# Side-chain swaps in a minibinder against a resuscitation-promoting factor domain protein

The surface covered by this binder was part helix and part loop. The helices presented leucines and aromatic rings among serines and glutamates, while the loops added tyrosine, proline, tryptophan and several polar groups. This surface belonged to a resuscitation-promoting factor core lysozyme-like domain-containing protein from Actinomycetota.

Target sequence: MQVSAVAKGESSQITAEPPRATKAAQPVVSLKTRLEQKLKAARKHRSVILFFENHRSLLSSSEHRPVAIAARRRAERRLARVTRTIVALRRALERREARRLANAPPKVAICRVFGRRYCDQALKVAWCESHHSTAAQNGQYLGLFQMGSSERRLFGHGQKAHQQAIAAHKYFVLSGRDWSPWSCKPWYGYS

Starting minibinder, 64 residues: MNSSISPEEDQDTAFKLRMLLIFLRSNEKAAAKGDKRAAKIVKFLRKFIAELSKGNDYSEVLSE

Folding the sequences together gives this model.
């Protein structure tokens, strides 16, 4: 039986006319929504594979084996295809966020990365560390948050504000979200 | 999140400890050369690694 993945036929029946992007005829499905849909599909295919792992007798039965093997292999192929799509969607989301932030000034980049809860704290720490200069350097310590060489190697870093903010945020999260690795504290901002 | 990754949360802590140990070794070298900022980071890292390890046996990771 051909898979008509069909959604099948539905796509082909929709388009008597190819509408242009400027018209409201095309629904826009977000990258996040597409990713969620593909994650659901992956779970379904995984469930089929798990079913045969839990019913191994179907794979050794002379009566059922040909159908069981075919069904399992079909689910494996579908899972592999969906997994490739999931990887591509995650990369597209990452690229879109990187483009959105690529030329952001330091204050904007810091707050987008640290989020509403930690934006003000991060702005104060980065001011004390570098005066919001992405080019600040003191020996091995570089950039907005004066990241050391081993931390920059592990978390990434770069010349742009958003790259530096991302690296610092990873260290901030790893170290307990309390600025302990930084000599500059957002002093008394908690009271 | 890729759900093909094992759901073992204890391995996540071991991974964090390995990263922190890399930072500790690097900062200890810098502190020995007179880097005062690295010396403060070493004090933090030693305390944090000890706290993160509390209540569980990570001796293999810590001895690496």

The binder's first helix lay against target Glu151, Leu154, Phe155, Tyr171 and Leu174. Its second helix and the preceding loop covered a stretch from target Tyr141 to Ser175 and Pro181.

All structures and effects described here came from computational prediction, not from measurement. Each design was made from, and compared with, the template, meaning the best sequence up to that point.

## 1. p.Met19Tyr

Met19, on the binder's first helix, rested against target Leu154 and Leu174. With tyrosine in its place, predicted binding was much weaker. No reliable pose emerged, so the cause could only be inferred: a rigid ring may have been too bulky for the space beside the two leucines.

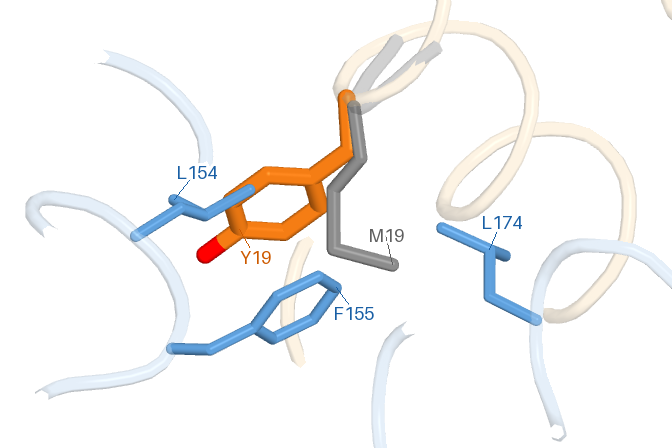
The p.Met19Tyr swap overlaid on the template's pose, with the old side chain in gray, the new one in orange, and target Leu154, Phe155 and Leu174 in blue. These views use one predicted model apiece and draw its polar contacts as dashes; the description keeps to bonds found in a majority of the models.

## 2. p.Met1Asp and p.Phe44Leu

Binder Met1 had no lasting contact with the target, whereas Phe44, on the second helix, lay against target Ser175, Ser180 and Pro181. Swapping both made predicted binding far weaker, and the binder could not be placed with confidence. Loss of the broad aromatic face seemed the likelier cause, although neither swap was tested alone.

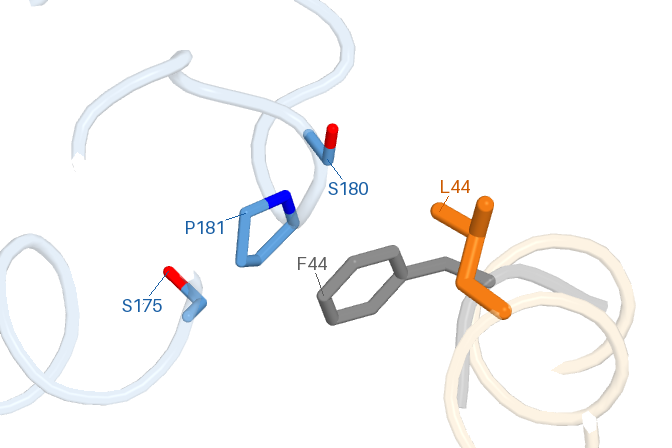
The p.Phe44Leu swap overlaid on the template's pose, beside target Ser175, Ser180 and Pro181.

## 3. p.Ala38Pro

Ala38, early in the binder's second helix, formed a hydrogen bond to target Tyr141 through its backbone. The proline design had much weaker predicted binding and no dependable pose. Proline lacks an amide hydrogen and restricts the backbone, so it may have removed that bond or distorted the helix.

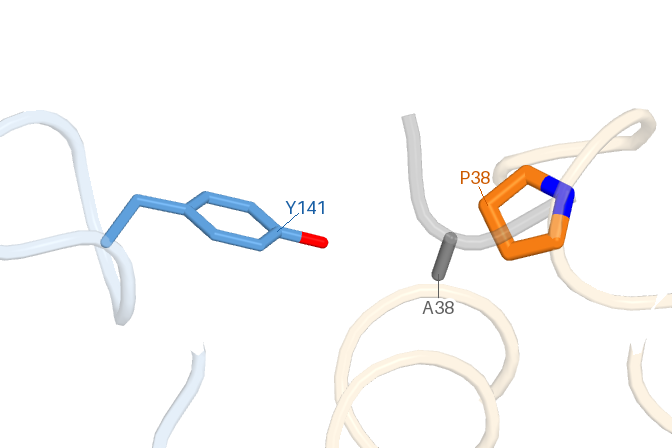
The p.Ala38Pro swap overlaid on the template's pose, next to target Tyr141.

## 4. p.Phe44Tyr

This swap added a single hydroxyl to binder Phe44, the ring that covered target Ser175, Ser180 and Pro181. Predicted binding became far weaker, and the starting sequence remained the template. The model offered no trustworthy arrangement to inspect. Possibly the hydroxyl crowded the site, or had to shed water without finding a partner.

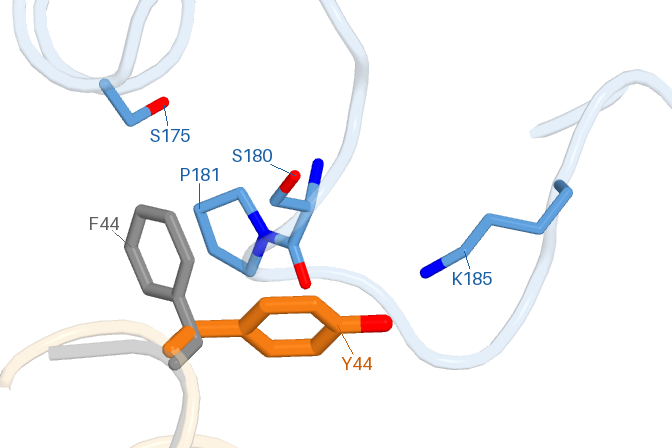
The p.Phe44Tyr swap overlaid on the template's pose, with target Ser175, Ser180, Pro181 and Lys185.

## 5. p.Phe23Met

Phe23, on the binder's first helix, touched target Ser150, Glu151, Leu154, Phe155 and Tyr171. Methionine gave stronger predicted binding, and this design became the template.

Met23 kept all those neighbors except Ser150. Nearby, binder Met19 traded target Leu154 for Phe155, and binder Ile22 came to rest on Leu154. A slimmer, flexible hydrophobic side chain probably let the helix settle more comfortably on this patch.

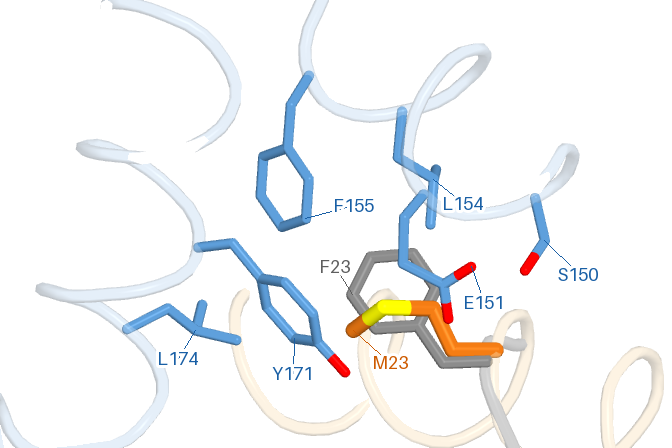
The p.Phe23Met swap among target Ser150, Glu151, Leu154, Phe155 and Tyr171.

## 6. p.Phe44Gln

Glutamine replaced binder Phe44, putting a polar amide where the ring had met target Ser175, Ser180 and Pro181. The result was much weaker predicted binding. Gln44 touched Ser180 and hydrogen-bonded to its backbone, but no longer leaned on Ser175 or Pro181. The new bond apparently could not repay that loss, in keeping with how well aromatic faces generally pair with proline rings.

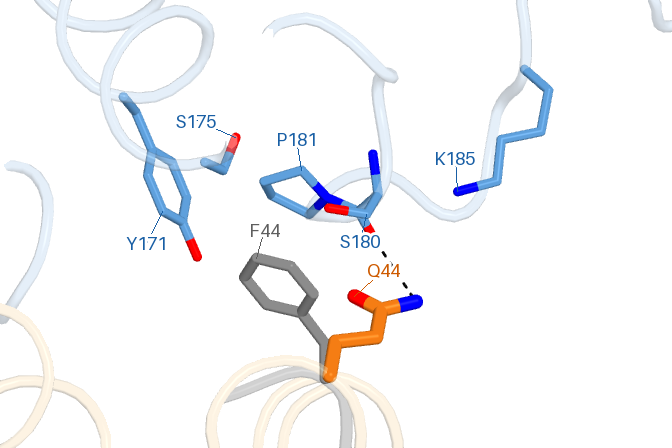
The p.Phe44Gln swap with target Tyr171, Ser175, Ser180 and Pro181.

## 7. p.Met23Ser

The template's Met23, nestled among target Glu151, Leu154, Phe155 and Tyr171, was shortened to serine. Predicted binding was weaker. Ser23 formed a hydrogen bond to Glu151, and binder Met19 regained target Leu154, but the packing at position 23 vanished. A small polar group probably left the hydrophobic patch poorly covered, and methionine stayed in the template.

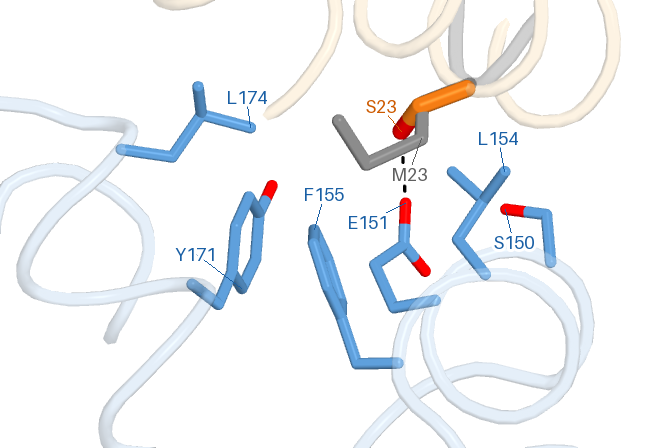
The p.Met23Ser swap facing target Glu151, Leu154, Phe155 and Tyr171.

## 8. p.Asp35Val

Asp35, in the loop between the binder's first and second helices, hydrogen-bonded to target Gln140 and Tyr141 and also lay against the tyrosine. Valine left predicted binding far weaker, with no pose that could be trusted. Its side chain cannot form hydrogen bonds, so the swap likely removed a polar anchor between the two proteins' loops.

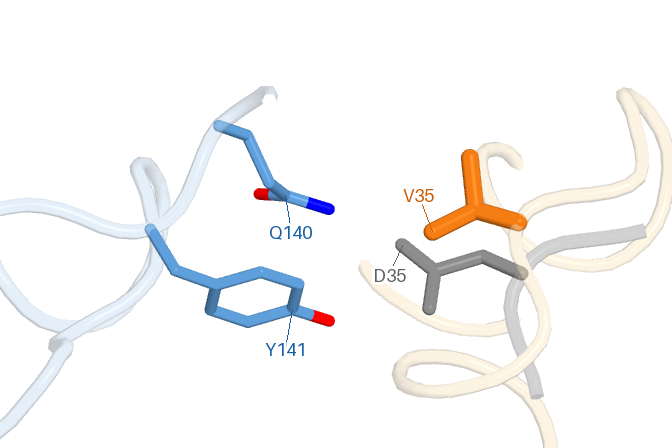
The p.Asp35Val swap beside target Gln140 and Tyr141.

## 9. p.Arg37Ser and p.Lys40Glu

Both swaps fell on the binder's second helix. Arg37 formed a salt bridge with target Glu129, leaned on Tyr141 and hydrogen-bonded to the backbone of Gln146, while Lys40 only grazed target Ser183. Predicted binding was much weaker for the pair.

The complex was too uncertain for new contacts to be read. Serine could hardly reproduce arginine's reach or charge, which made that swap the main suspect, but the charge reversal at position 40 may also have contributed.

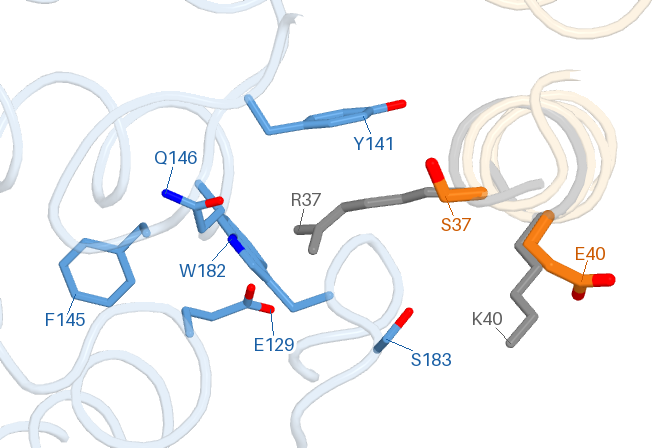
The p.Arg37Ser and p.Lys40Glu swaps overlaid on the template's pose, with target Glu129, Tyr141, Gln146, Trp182 and Ser183.

## 10. p.Met19Tyr and p.Asp35Val

In this template, binder Met19 touched target Phe155, and binder Asp35 held its hydrogen bonds to target Gln140 and Tyr141. Together the swaps produced far weaker predicted binding and no credible pose. Each had already been costly alone, and neither rescued the other, presumably because they disturbed separate parts of the interface.

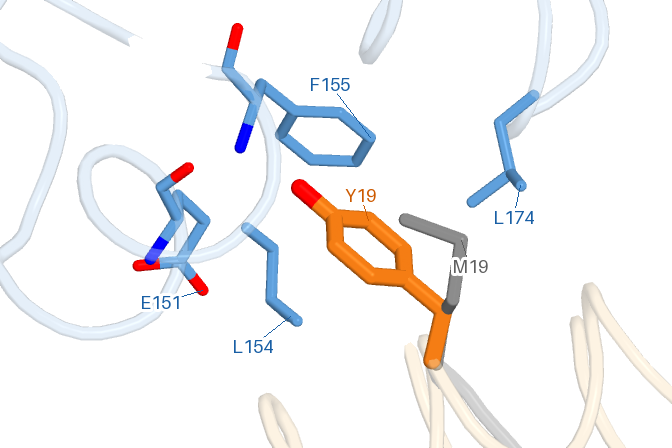
The p.Met19Tyr swap overlaid on the template's pose, near target Glu151, Leu154, Phe155 and Leu174.

## 11. p.Phe48Arg

Phe48, a turn beyond Phe44 on the binder's second helix, sat against target Leu174 and Ser175. With arginine there, predicted binding was stronger, and Arg48 joined Met23 in the template.

The arginine stayed in contact with Ser175 and formed a hydrogen bond to the backbone of Leu174. These target residues lay at the end of a helix, where carbonyl groups are often free to accept such bonds. A long side chain with a positive tip plausibly suited that spot better than a nonpolar ring.

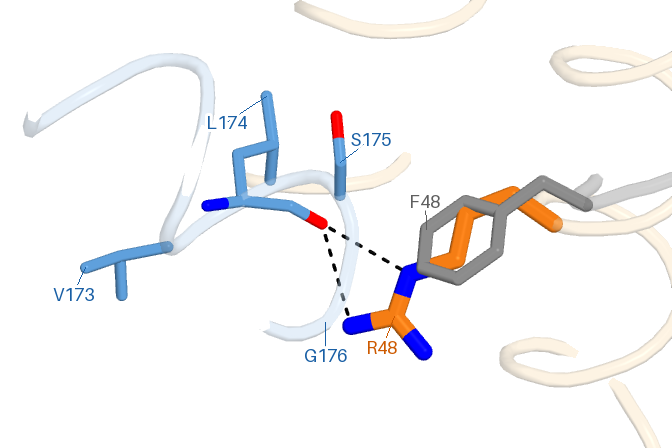
The p.Phe48Arg swap alongside target Val173, Leu174, Ser175 and Gly176.

## 12. p.Phe44Tyr

Tyrosine was tried at position 44 of the new template, where phenylalanine touched target Ser175, Asp178, Ser180 and Pro181. Predicted binding came out weaker, and Phe44 was retained.

This time the pose could be read. Tyr44 kept Ser175, Ser180 and Pro181 but lost Asp178, and binder Arg48 no longer rested on Ser175. The hydroxyl gained no hydrogen bond to the target, which suggested that it disturbed a close fit and gave nothing back.

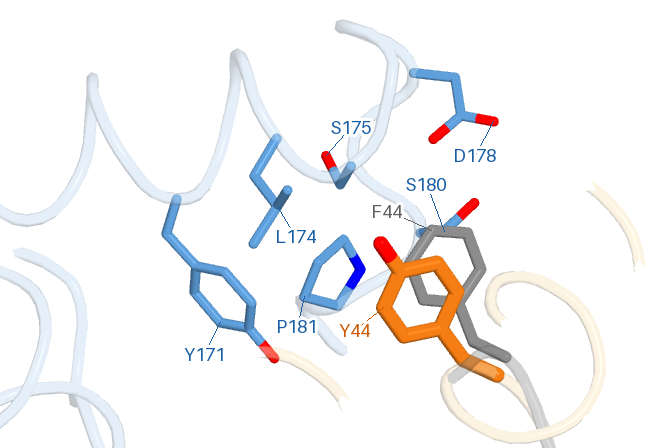
The p.Phe44Tyr swap with target Ser175, Asp178, Ser180 and Pro181.

## 13. p.Asp10Tyr and p.Met23Leu

On the binder's first helix, Asp10 made no consistent contact with the target, while Met23 touched target Glu151, Leu154, Phe155 and Tyr171. Stronger predicted binding followed, and both swaps entered the template.

Tyr10 also lacked a steady partner. Leu23 kept methionine's contacts and added target Ser150. Binder Met19 moved from target Phe155 back to Leu154, which binder Ile22 released, and binder Arg37 gained a hydrogen bond to the backbone of target Pro181. Compact, helix-friendly leucine may have fitted the patch better, but its share of the gain could not be separated from that of Tyr10.

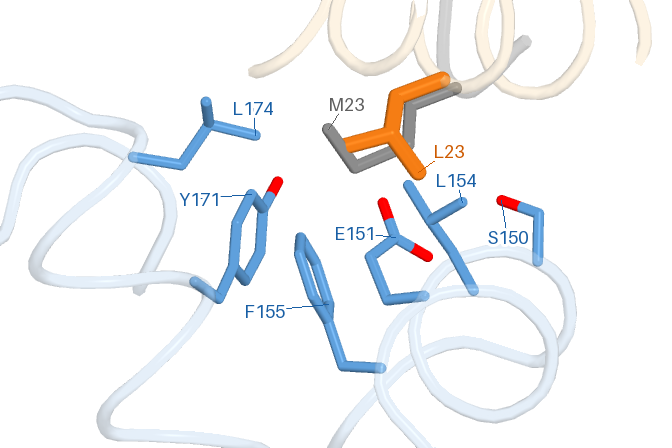
The p.Met23Leu swap among target Ser150, Glu151, Leu154, Phe155 and Tyr171.

## 14. p.Met19Val

Binder Met19, again against target Leu154 and Leu174, was swapped for the smaller valine. Predicted binding was about the same, so the template kept methionine. Val19 touched target Phe155 and Leu174, while binder Ile22 took over Leu154. The surface seemed able to accommodate a smaller nonpolar residue by sharing out its contacts, although it had not accepted tyrosine in an earlier template.

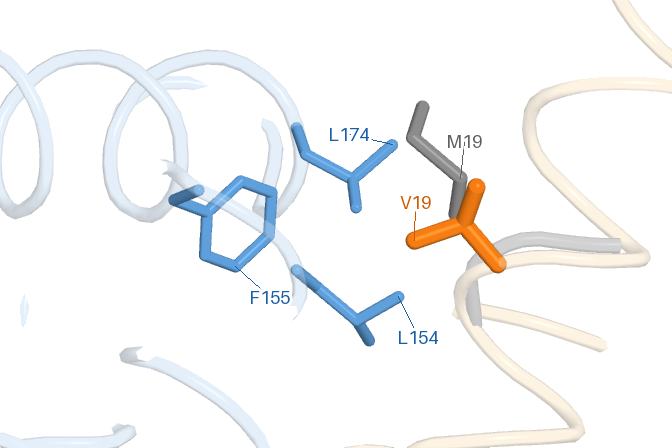
The p.Met19Val swap near target Leu154, Phe155 and Leu174.

## 15. p.Lys16Leu

Lys16, on the binder's first helix, lay against target Leu174. Leucine left predicted binding essentially unchanged and was not carried forward. Leu16 touched the same residue, suggesting that lysine had contributed through its hydrocarbon stem more than its charge.

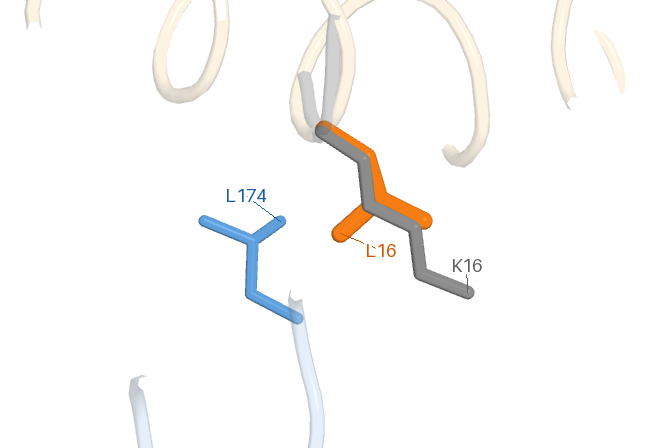
The p.Lys16Leu swap next to target Leu174.

## The best design and what the predictions favored

Design 13 was the best overall, with far stronger predicted binding than the start. It differed from that sequence by p.Asp10Tyr, p.Phe23Leu and p.Phe48Arg.

Final sequence: MNSSISPEEYQDTAFKLRMLLILLRSNEKAAAKGDKRAAKIVKFLRKRIAELSKGNDYSEVLSE

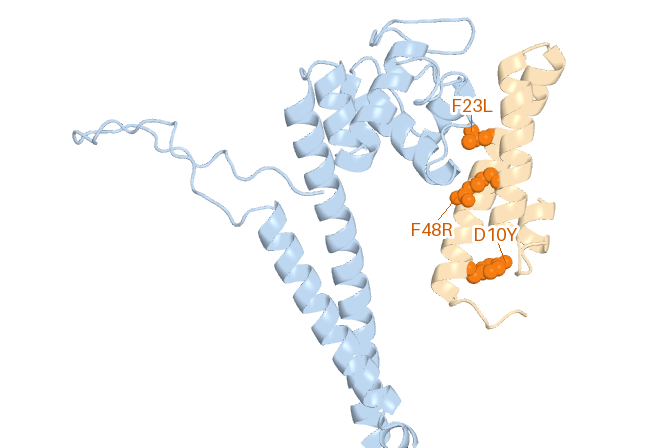
The whole final complex, with the target in pale blue, the binder in pale orange, and side chains that differ from the start as orange spheres.

On the binder's first helix, the predictions favored a medium-sized aliphatic residue at position 23, facing target Leu154, Phe155 and Tyr171. Methionine outperformed phenylalanine and serine, and the best design carried leucine. Binder positions 16, 19 and 20 covered target Leu174, with leucine tolerated at 16 and valine at 19. Binder Ser26 and Asn27 hydrogen-bonded to target Ser150 and Glu151, respectively, though neither position was varied.

Along the loop and second helix, the favored pattern was Asp35 for target Gln140 and Tyr141, Arg37 for target Glu129 and nearby backbone, Phe44 over target Pro181, and Arg48 reaching the backbone of target Leu174. The predictions argued against tyrosine at 19, valine at 35, proline at 38, and tyrosine or glutamine at 44. Leucine at 44, serine at 37 and glutamate at 40 also fared poorly, though only paired swaps tested them. New hydrogen bonds accompanied gains where packing was largely preserved, as at position 48, but did not make up for lost hydrophobic cover at 23 or 44.